# Designing a Helical Minibinder for an AraC/XylS-Type Protein

The surface covered by the binder combines exposed aromatic and aliphatic side chains with charged groups, spread over helices, loops and a short stretch of strand. It belongs to an HTH araC/xylS-type domain-containing protein from Gammaproteobacteria, and the sequence used here may represent only one domain.

Target sequence: MTRKQVYFIADGFQALDLFGPLDAFMETNSHVSHAYECKLLSLEAGPVTTVYGQQVQADYGLEDEFAVDDLIICGGNGMRTLSLNARQVERLSELAGRAQRVFSICTGAFVLARLFPQKALTLTTHWRHCDSLARLHSHCTISPEPLYIQDKHIWSSAGVLSGVDLALAIVREDHGNSVAAQVAKDLVVYLQRSGNQRQYSDALALQSGDSLKLSPLMEWLTTQLNQSVSVARMAEFCHLSERQLTRLFKQHLNCTPSHYFKVLKLNHARDLLSEENISLRHVAGKLGFNNYDSFRRAFIRQFGVSPSQYTKGINR

Starting binder, a 64-residue minibinder with two helices: SRVSIRLMMLVSAIQERQDVAKEYKTLPPKYKKWAKIELRQLDRLAKRTEFKLRRAVREERKKN

Backbone model:
Amino acid sequence: MTRKQVYFIADGFQALDLFGPLDAFMETNSHVSHAYECKLLSLEAGPVTTVYGQQVQADYGLEDEFAVDDLIICGGNGMRTLSLNARQVERLSELAGRAQRVFSICTGAFVLARLFPQKALTLTTHWRHCDSLARLHSHCTISPEPLYIQDKHIWSSAGVLSGVDLALAIVREDHGNSVAAQVAKDLVVYLQRSGNQRQYSDALALQSGDSLKLSPLMEWLTTQLNQSVSVARMAEFCHLSERQLTRLFKQHLNCTPSHYFKVLKLNHARDLLSEENISLRHVAGKLGFNNYDSFRRAFIRQFGVSPSQYTKGINR
Amino acid sequence: SRVSIRLMMLVSAIQERQDVAKEYKTLPPKYKKWAKIELRQLDRLAKRTEFKLRRAVREERKKN
């Protein structure tokens, strides 16, 4: 019988917390016909924006009627700080009460804790936020070490990628070890079985199929961080027109190709500034900025602090 | 579409890696180990997602 999974997301959610687990469950359908059906839920049906500005479409809003077997609460900074009025909490709590299983991925635990205010829950969340979750929800016991925790029918996962580990554990429970192993292989993921260990997941490199120009473009751009690369050169590399390339980036990534490349440069600059004894002017020049002032302004726009302030912050 | 999903995952893995790296040196020592693990996992996720993106575009072209 098909399990009906509903993923709760809101503006500022982390796309990886959705698509990581979704990948595992949907890949299971290749091995067990109609194993899972996945729908997206938000406060209202329609567009929902990730923490990085991309958009997905929610199938349902909280006032809609739909079946739910698994309720999966995604994380992200917007989910951790999500404001819910009393009606919205009531609707989510009703859904959680109907679901056979309730899951929180990463900081989705902050929403989950609000849905069960009278229960002594044992949860985990992202290592950065365990202390604040414990302070906000004293009825919960927060355990930071496991990749994921089961507390009866309520599950929580810790970090961004441990949501995949949790999903594979559920696939194993529902469909057996052989199916779960095949799904893990398809995802290029080794399963983590220990709940008390922070273990490295190894991804196997897979041979690429036919060349996709966007993937080579992104790799090529990481080798070009010391140069100025025009959209025309990016488009030539992909064998696309500039208009086609820009449309693809805007439609799927909600940014322009040149903005994407500038962000790559600025993030590389931030990495370089994390190394000791790096001149701020040297970094700006190495990354192809015309002068330090243009670099400084771009860095402030991207990170909210100057390069000098960032360097002082990491050297304290 | 699968292409849209893979592009979104790829950008998100890169951006999340950048965010973790941004705060790395200011993290308490007890958290630096976790941050290094997460950075490596995000790098590997990006590579896997690039592979899946290539497959997704190939599949869409076959429909033409």

All structures and binding effects described here are model predictions, and experiments might tell a different story. Each round alters the working design, meaning the best binder so far. The modelled pose shifts in every round, so contacts can also change far from a replacement.

## Round 1: p.Leu7Glu

Leu7, in the binder's first helix, rests against target Leu214 and His252. Replacing it with glutamate leaves computed binding about level, and the starting binder remains the working design.

Glu7 finds no lasting partner, while binder Lys52 gains a salt bridge to target Asp23. Either the leucine contact contributes little or the new charge pair offsets its loss.

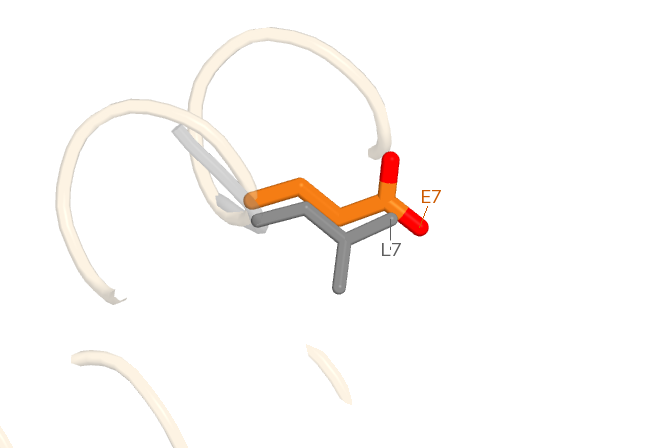
The p.Leu7Glu site with the old binder superposed on the new pose, the old side chain gray and the new one orange; target residues, blue in these close-ups, are too distant to appear here. These views use one predicted model apiece and draw its polar contacts as dashes; the description keeps to bonds found in a majority of the models.

## Round 2: p.Ile5Met

Ile5, also in the first helix, lies against target Phe19. With methionine in its place, the binder is predicted to bind more tightly, and this variant becomes the working design.

Met5 keeps the Phe19 contact, and binder Lys30 gains a salt bridge to target Asp131. A flexible, unbranched side chain may settle against the aromatic ring more easily than β-branched isoleucine, although the distant salt bridge could also contribute.

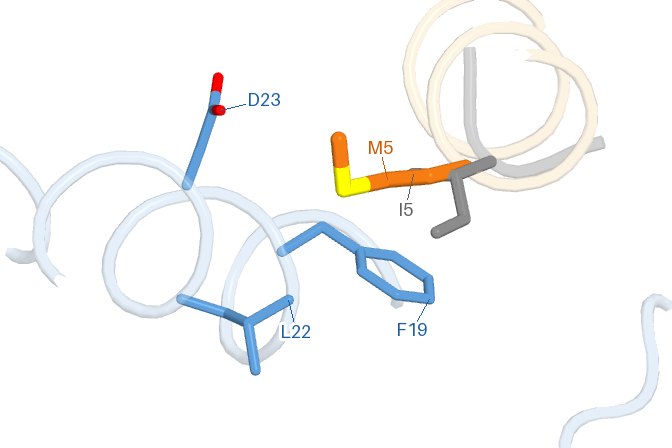
The p.Ile5Met site near target Phe19, Leu22 and Asp23, with the old binder superposed on the new pose.

## Round 3: p.Leu27Asn/p.Phe51Asp

Binder Leu27, in the loop between the helices, touches target Trp127, whereas Phe51 in the second helix has no stable partner. The predicted effect of making both polar is strongly negative, and the pair is discarded.

Neither Asn27 nor Asp51 holds on to the target. Losing nonpolar cover for Trp127 is a plausible cause, but an aspartate may also weaken the second helix. The two effects cannot be separated.

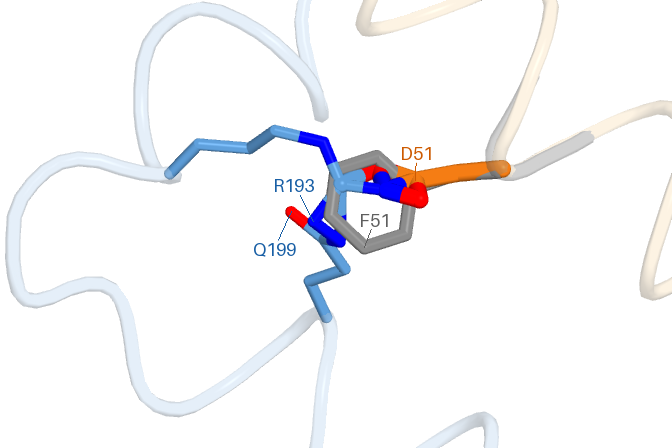
The p.Phe51Asp site near target Arg193 and Gln199, with the old binder superposed on the new pose.

## Round 4: p.Gln15Met

Gln15 in the binder's first helix leans on target Tyr52. The methionine variant ranks about the same as the working design and is not adopted.

Met15 also lies against Tyr52, while binder Arg48 loses contact with target Val188. Glutamine and methionine are similar in length, so the tyrosine may need only a side chain to rest against, with little regard for its tip.

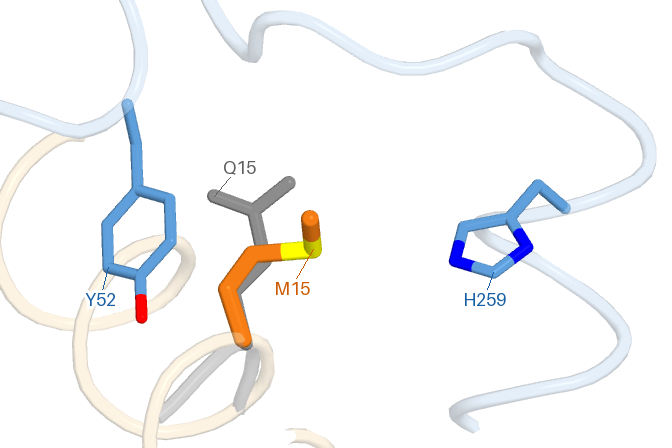
The p.Gln15Met site near target Tyr52 and His259, with the old binder superposed on the new pose.

## Round 5: p.Leu45Ala/p.Lys52Leu

In the binder's second helix, Leu45 contacts target Leu16 and Leu161, while Lys52 touches target Leu187 and hydrogen-bonds to the backbone of Asp186. Computed binding goes up with alanine and leucine at these positions, and both join Met5 in the working design.

Ala45 retains only the Leu161 contact, and Leu52 keeps Leu187 but gives up the hydrogen bond. Elsewhere, binder Met5 reaches target Asp23, binder Arg48 reaches target Val189, and binder Phe51 meets target Val188. The smaller alanine may let the helix reseat, and leucine suits a nonpolar neighbour, but neither replacement can be credited alone.

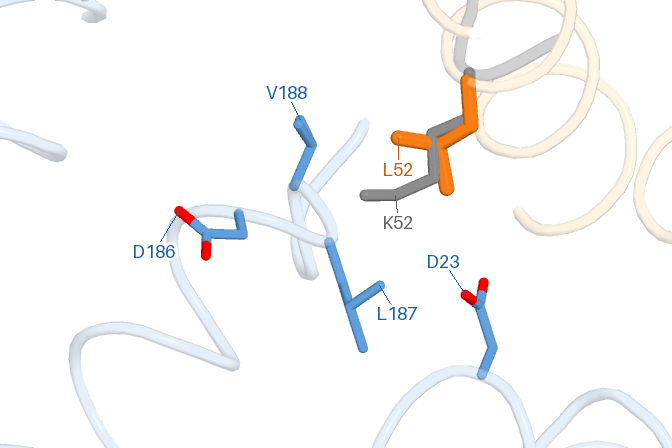
The p.Lys52Leu site near target Asp23, Asp186, Leu187 and Val188, with the old binder superposed on the new pose.

## Round 6: p.Met5Tyr/p.Arg55His

Binder Met5 now lies against target Phe19 and Asp23, and Arg55 in the second helix hydrogen-bonds to the backbone of target Asp186. The double replacement has a roughly neutral predicted effect, so the working design stands.

Tyr5 keeps both neighbours, adds target Leu22 and forms a hydrogen bond to Asp23. The shorter His55 has no persistent contact. A gain may cancel a loss here, or neither change may matter much.

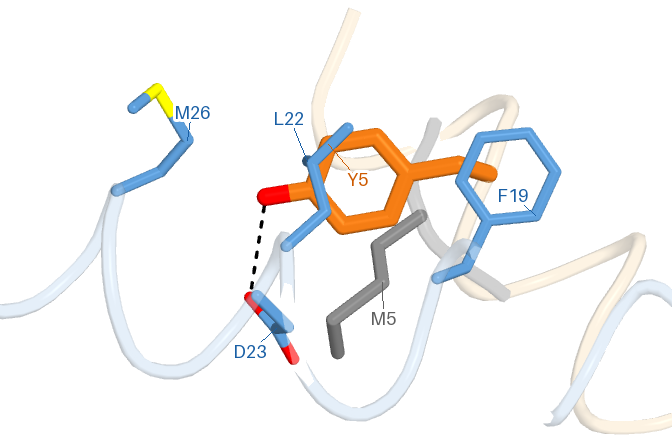
The p.Met5Tyr site beside target Phe19, Leu22, Asp23 and Met26.

## Round 7: p.Val11His

Val11 in the binder's first helix only grazes target Gln54. The calculation shows no clear preference for histidine, and valine stays.

His11 fits against target Tyr52 and Gln54 and hydrogen-bonds to the latter, while binder Met5 loses touch with target Asp23. The new bond may only repay the cost of taking polar groups away from water.

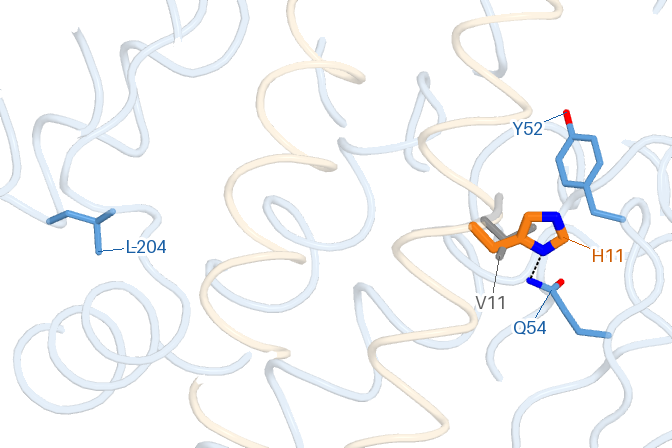
The p.Val11His site beside target Tyr52, Gln54 and Leu204.

## Round 8: p.Lys47Val

Lys47, in the binder's second helix, makes no sustained contact with the target. With valine there, computed binding is essentially unchanged, and the replacement is not kept.

Val47 does meet target Leu191. This nonpolar contact may be too peripheral to matter, or it may be offset by valine's low helix propensity.

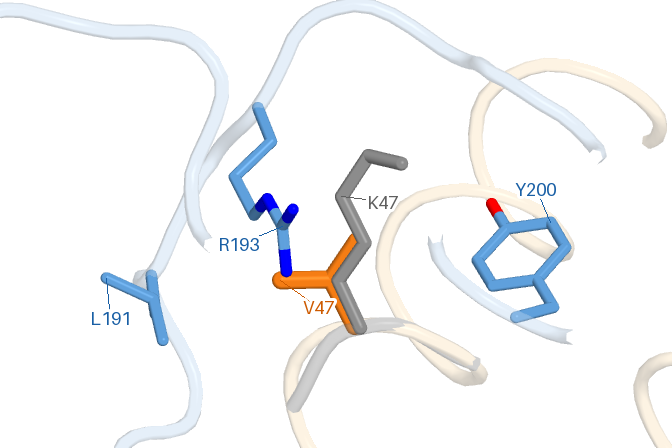
The p.Lys47Val site near target Leu191, Arg193 and Tyr200, with the old binder superposed on the new pose.

## Round 9: p.Arg44Gly

Arg44 in the second helix pairs with target Asp202 in the starting binder but has no stable partner in the working design. The glycine variant ranks about level and is set aside.

Gly44 merely brushes target Gln207. Removing the whole side chain with so little effect suggests that the interface no longer relies on it, if it ever did.

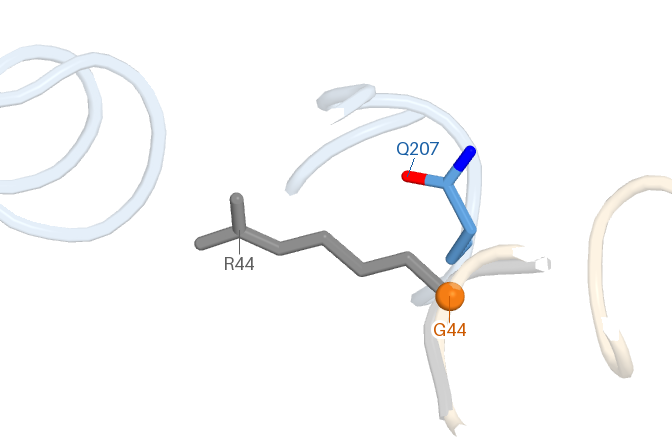
The p.Arg44Gly site near target Gln207, with the old binder superposed on the new pose.

## Round 10: p.Arg55Met

Binder Arg55, which hydrogen-bonds to the backbone of target Asp186, is now replaced on its own. Predicted binding holds about steady, and the working design keeps its arginine.

Met55 cannot donate that bond and makes no lasting contact. Together with round 6, this suggests that the bond is dispensable.

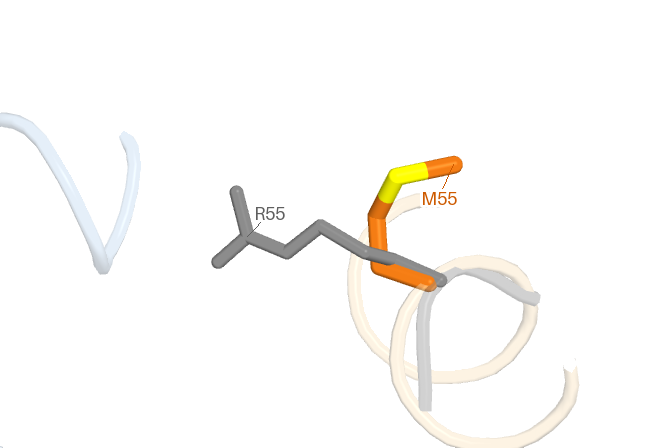
The p.Arg55Met site, with the old binder superposed on the new pose and no target residue near enough to show.

## Round 11: p.Glu38Lys

Glu38 in the binder's second helix hydrogen-bonds to target His126 and Trp127 and nestles against both, as well as Val160. The charge reversal is disfavored by the calculation and is dropped.

Lys38 makes only glancing contact with these residues, and binder Lys30 and Tyr31 lose their salt bridge and hydrogen bond, respectively, to target Asp131. A carboxylate can accept hydrogen bonds from the ring NH groups of histidine and tryptophan, whereas lysine's ammonium group cannot. That mismatch probably loosens the surrounding region.

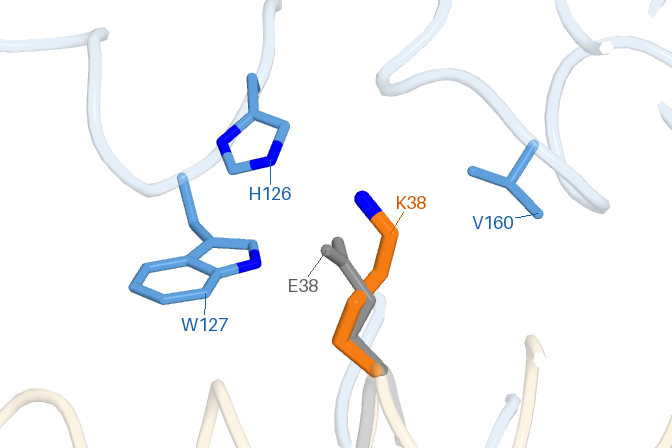
The p.Glu38Lys site near target His126, Trp127 and Val160, with the old binder superposed on the new pose.

## Round 12: p.Arg54Asn

Arg54, in the binder's second helix, has no regular partner on the target. Asparagine makes no appreciable difference to computed binding and is not carried forward.

Asn54 is likewise unengaged, consistent with a position that lies outside the interface.

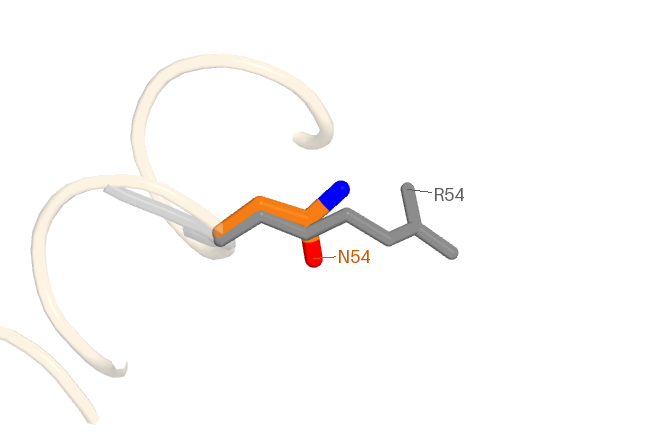
The p.Arg54Asn site, with the old binder superposed on the new pose and no target residue within drawing range.

## Round 13: p.Ala35Phe

Ala35 in the binder's second helix sits against target Trp127. The phenylalanine variant is predicted to bind more weakly, so alanine stays.

Despite its size, Phe35 hardly contacts Trp127. Alanine's methyl group probably lets the helix approach the indole closely, leaving no room for a bulky ring to fit well.

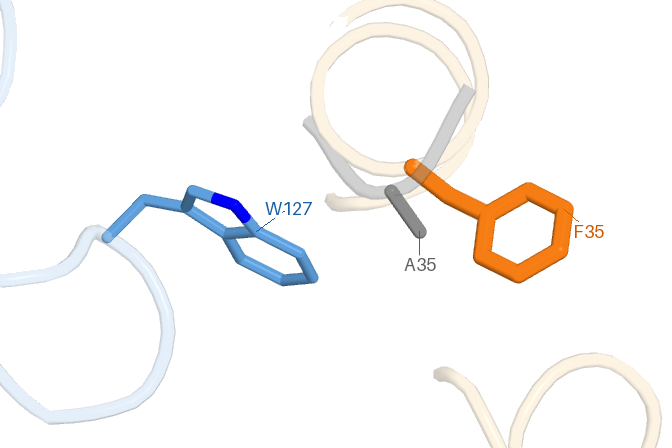
The p.Ala35Phe site near target Trp127, with the old binder superposed on the new pose.

## Round 14: p.Arg2Ser/p.Ala35Phe

Binder Arg2, near the start of the first helix, forms a salt bridge with target Glu27, and Ala35 sits against target Trp127. The variant with both replaced ranks worse than the working design and is not adopted.

Ser2 has no lasting contact, Phe35 again only skims Trp127, and binder Met5 slips away from target Asp23. Since p.Ala35Phe is disfavored alone, it may account for the decline, leaving the value of the salt bridge uncertain.

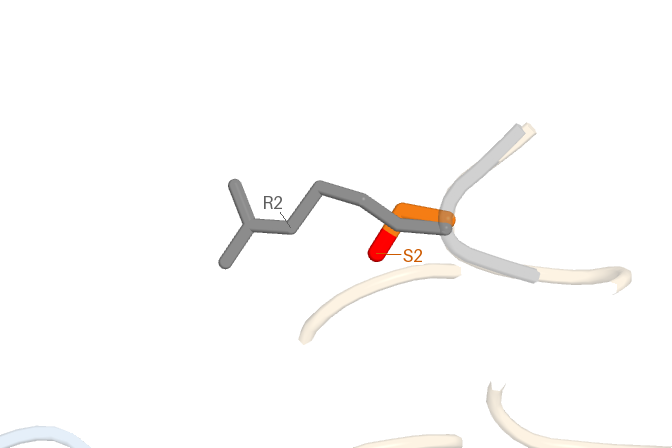
The p.Arg2Ser site, with the old binder superposed on the new pose and no target residue close enough to appear.

## The final design and what the target asks of a binder

The best design overall is p.Ile5Met/p.Leu45Ala/p.Lys52Leu. It ranks better than the starting binder, and its interface is predicted with confidence.

Final sequence: SRVSMRLMMLVSAIQERQDVAKEYKTLPPKYKKWAKIELRQLDRAAKRTEFLLRRAVREERKKN

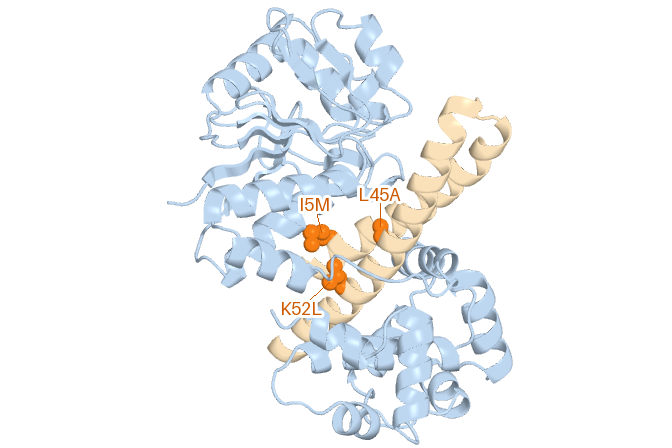
The whole final complex, with the target pale blue, the binder pale orange and the side chains that differ from the start as orange spheres.

The clearest predicted preferences lie around target His126 and Trp127. The calculation favors a hydrogen-bond-accepting glutamate at binder position 38 and a small alanine at 35, flanked by the aromatic Tyr31 and Trp34.

Along the first helix, the predictions favor methionine over isoleucine at position 5, against target Phe19, and tyrosine appears tolerated. Binder Met8 and Met9 also cover Phe19, while binder Glu16 and Asp19 hydrogen-bond to target Tyr52, although these positions are untested. In the second helix, Ala45 and Leu52 are favored as a pair, facing target Leu161 and Leu187.

Binder positions 7, 11, 15, 44, 47, 54 and 55 tolerate the replacements tried, and extra contacts there bring no clear predicted gain. The predictions argue against lysine at 38, a bulky ring at 35 and, most strongly, the combined replacement of hydrophobic Leu27 and Phe51 with polar residues.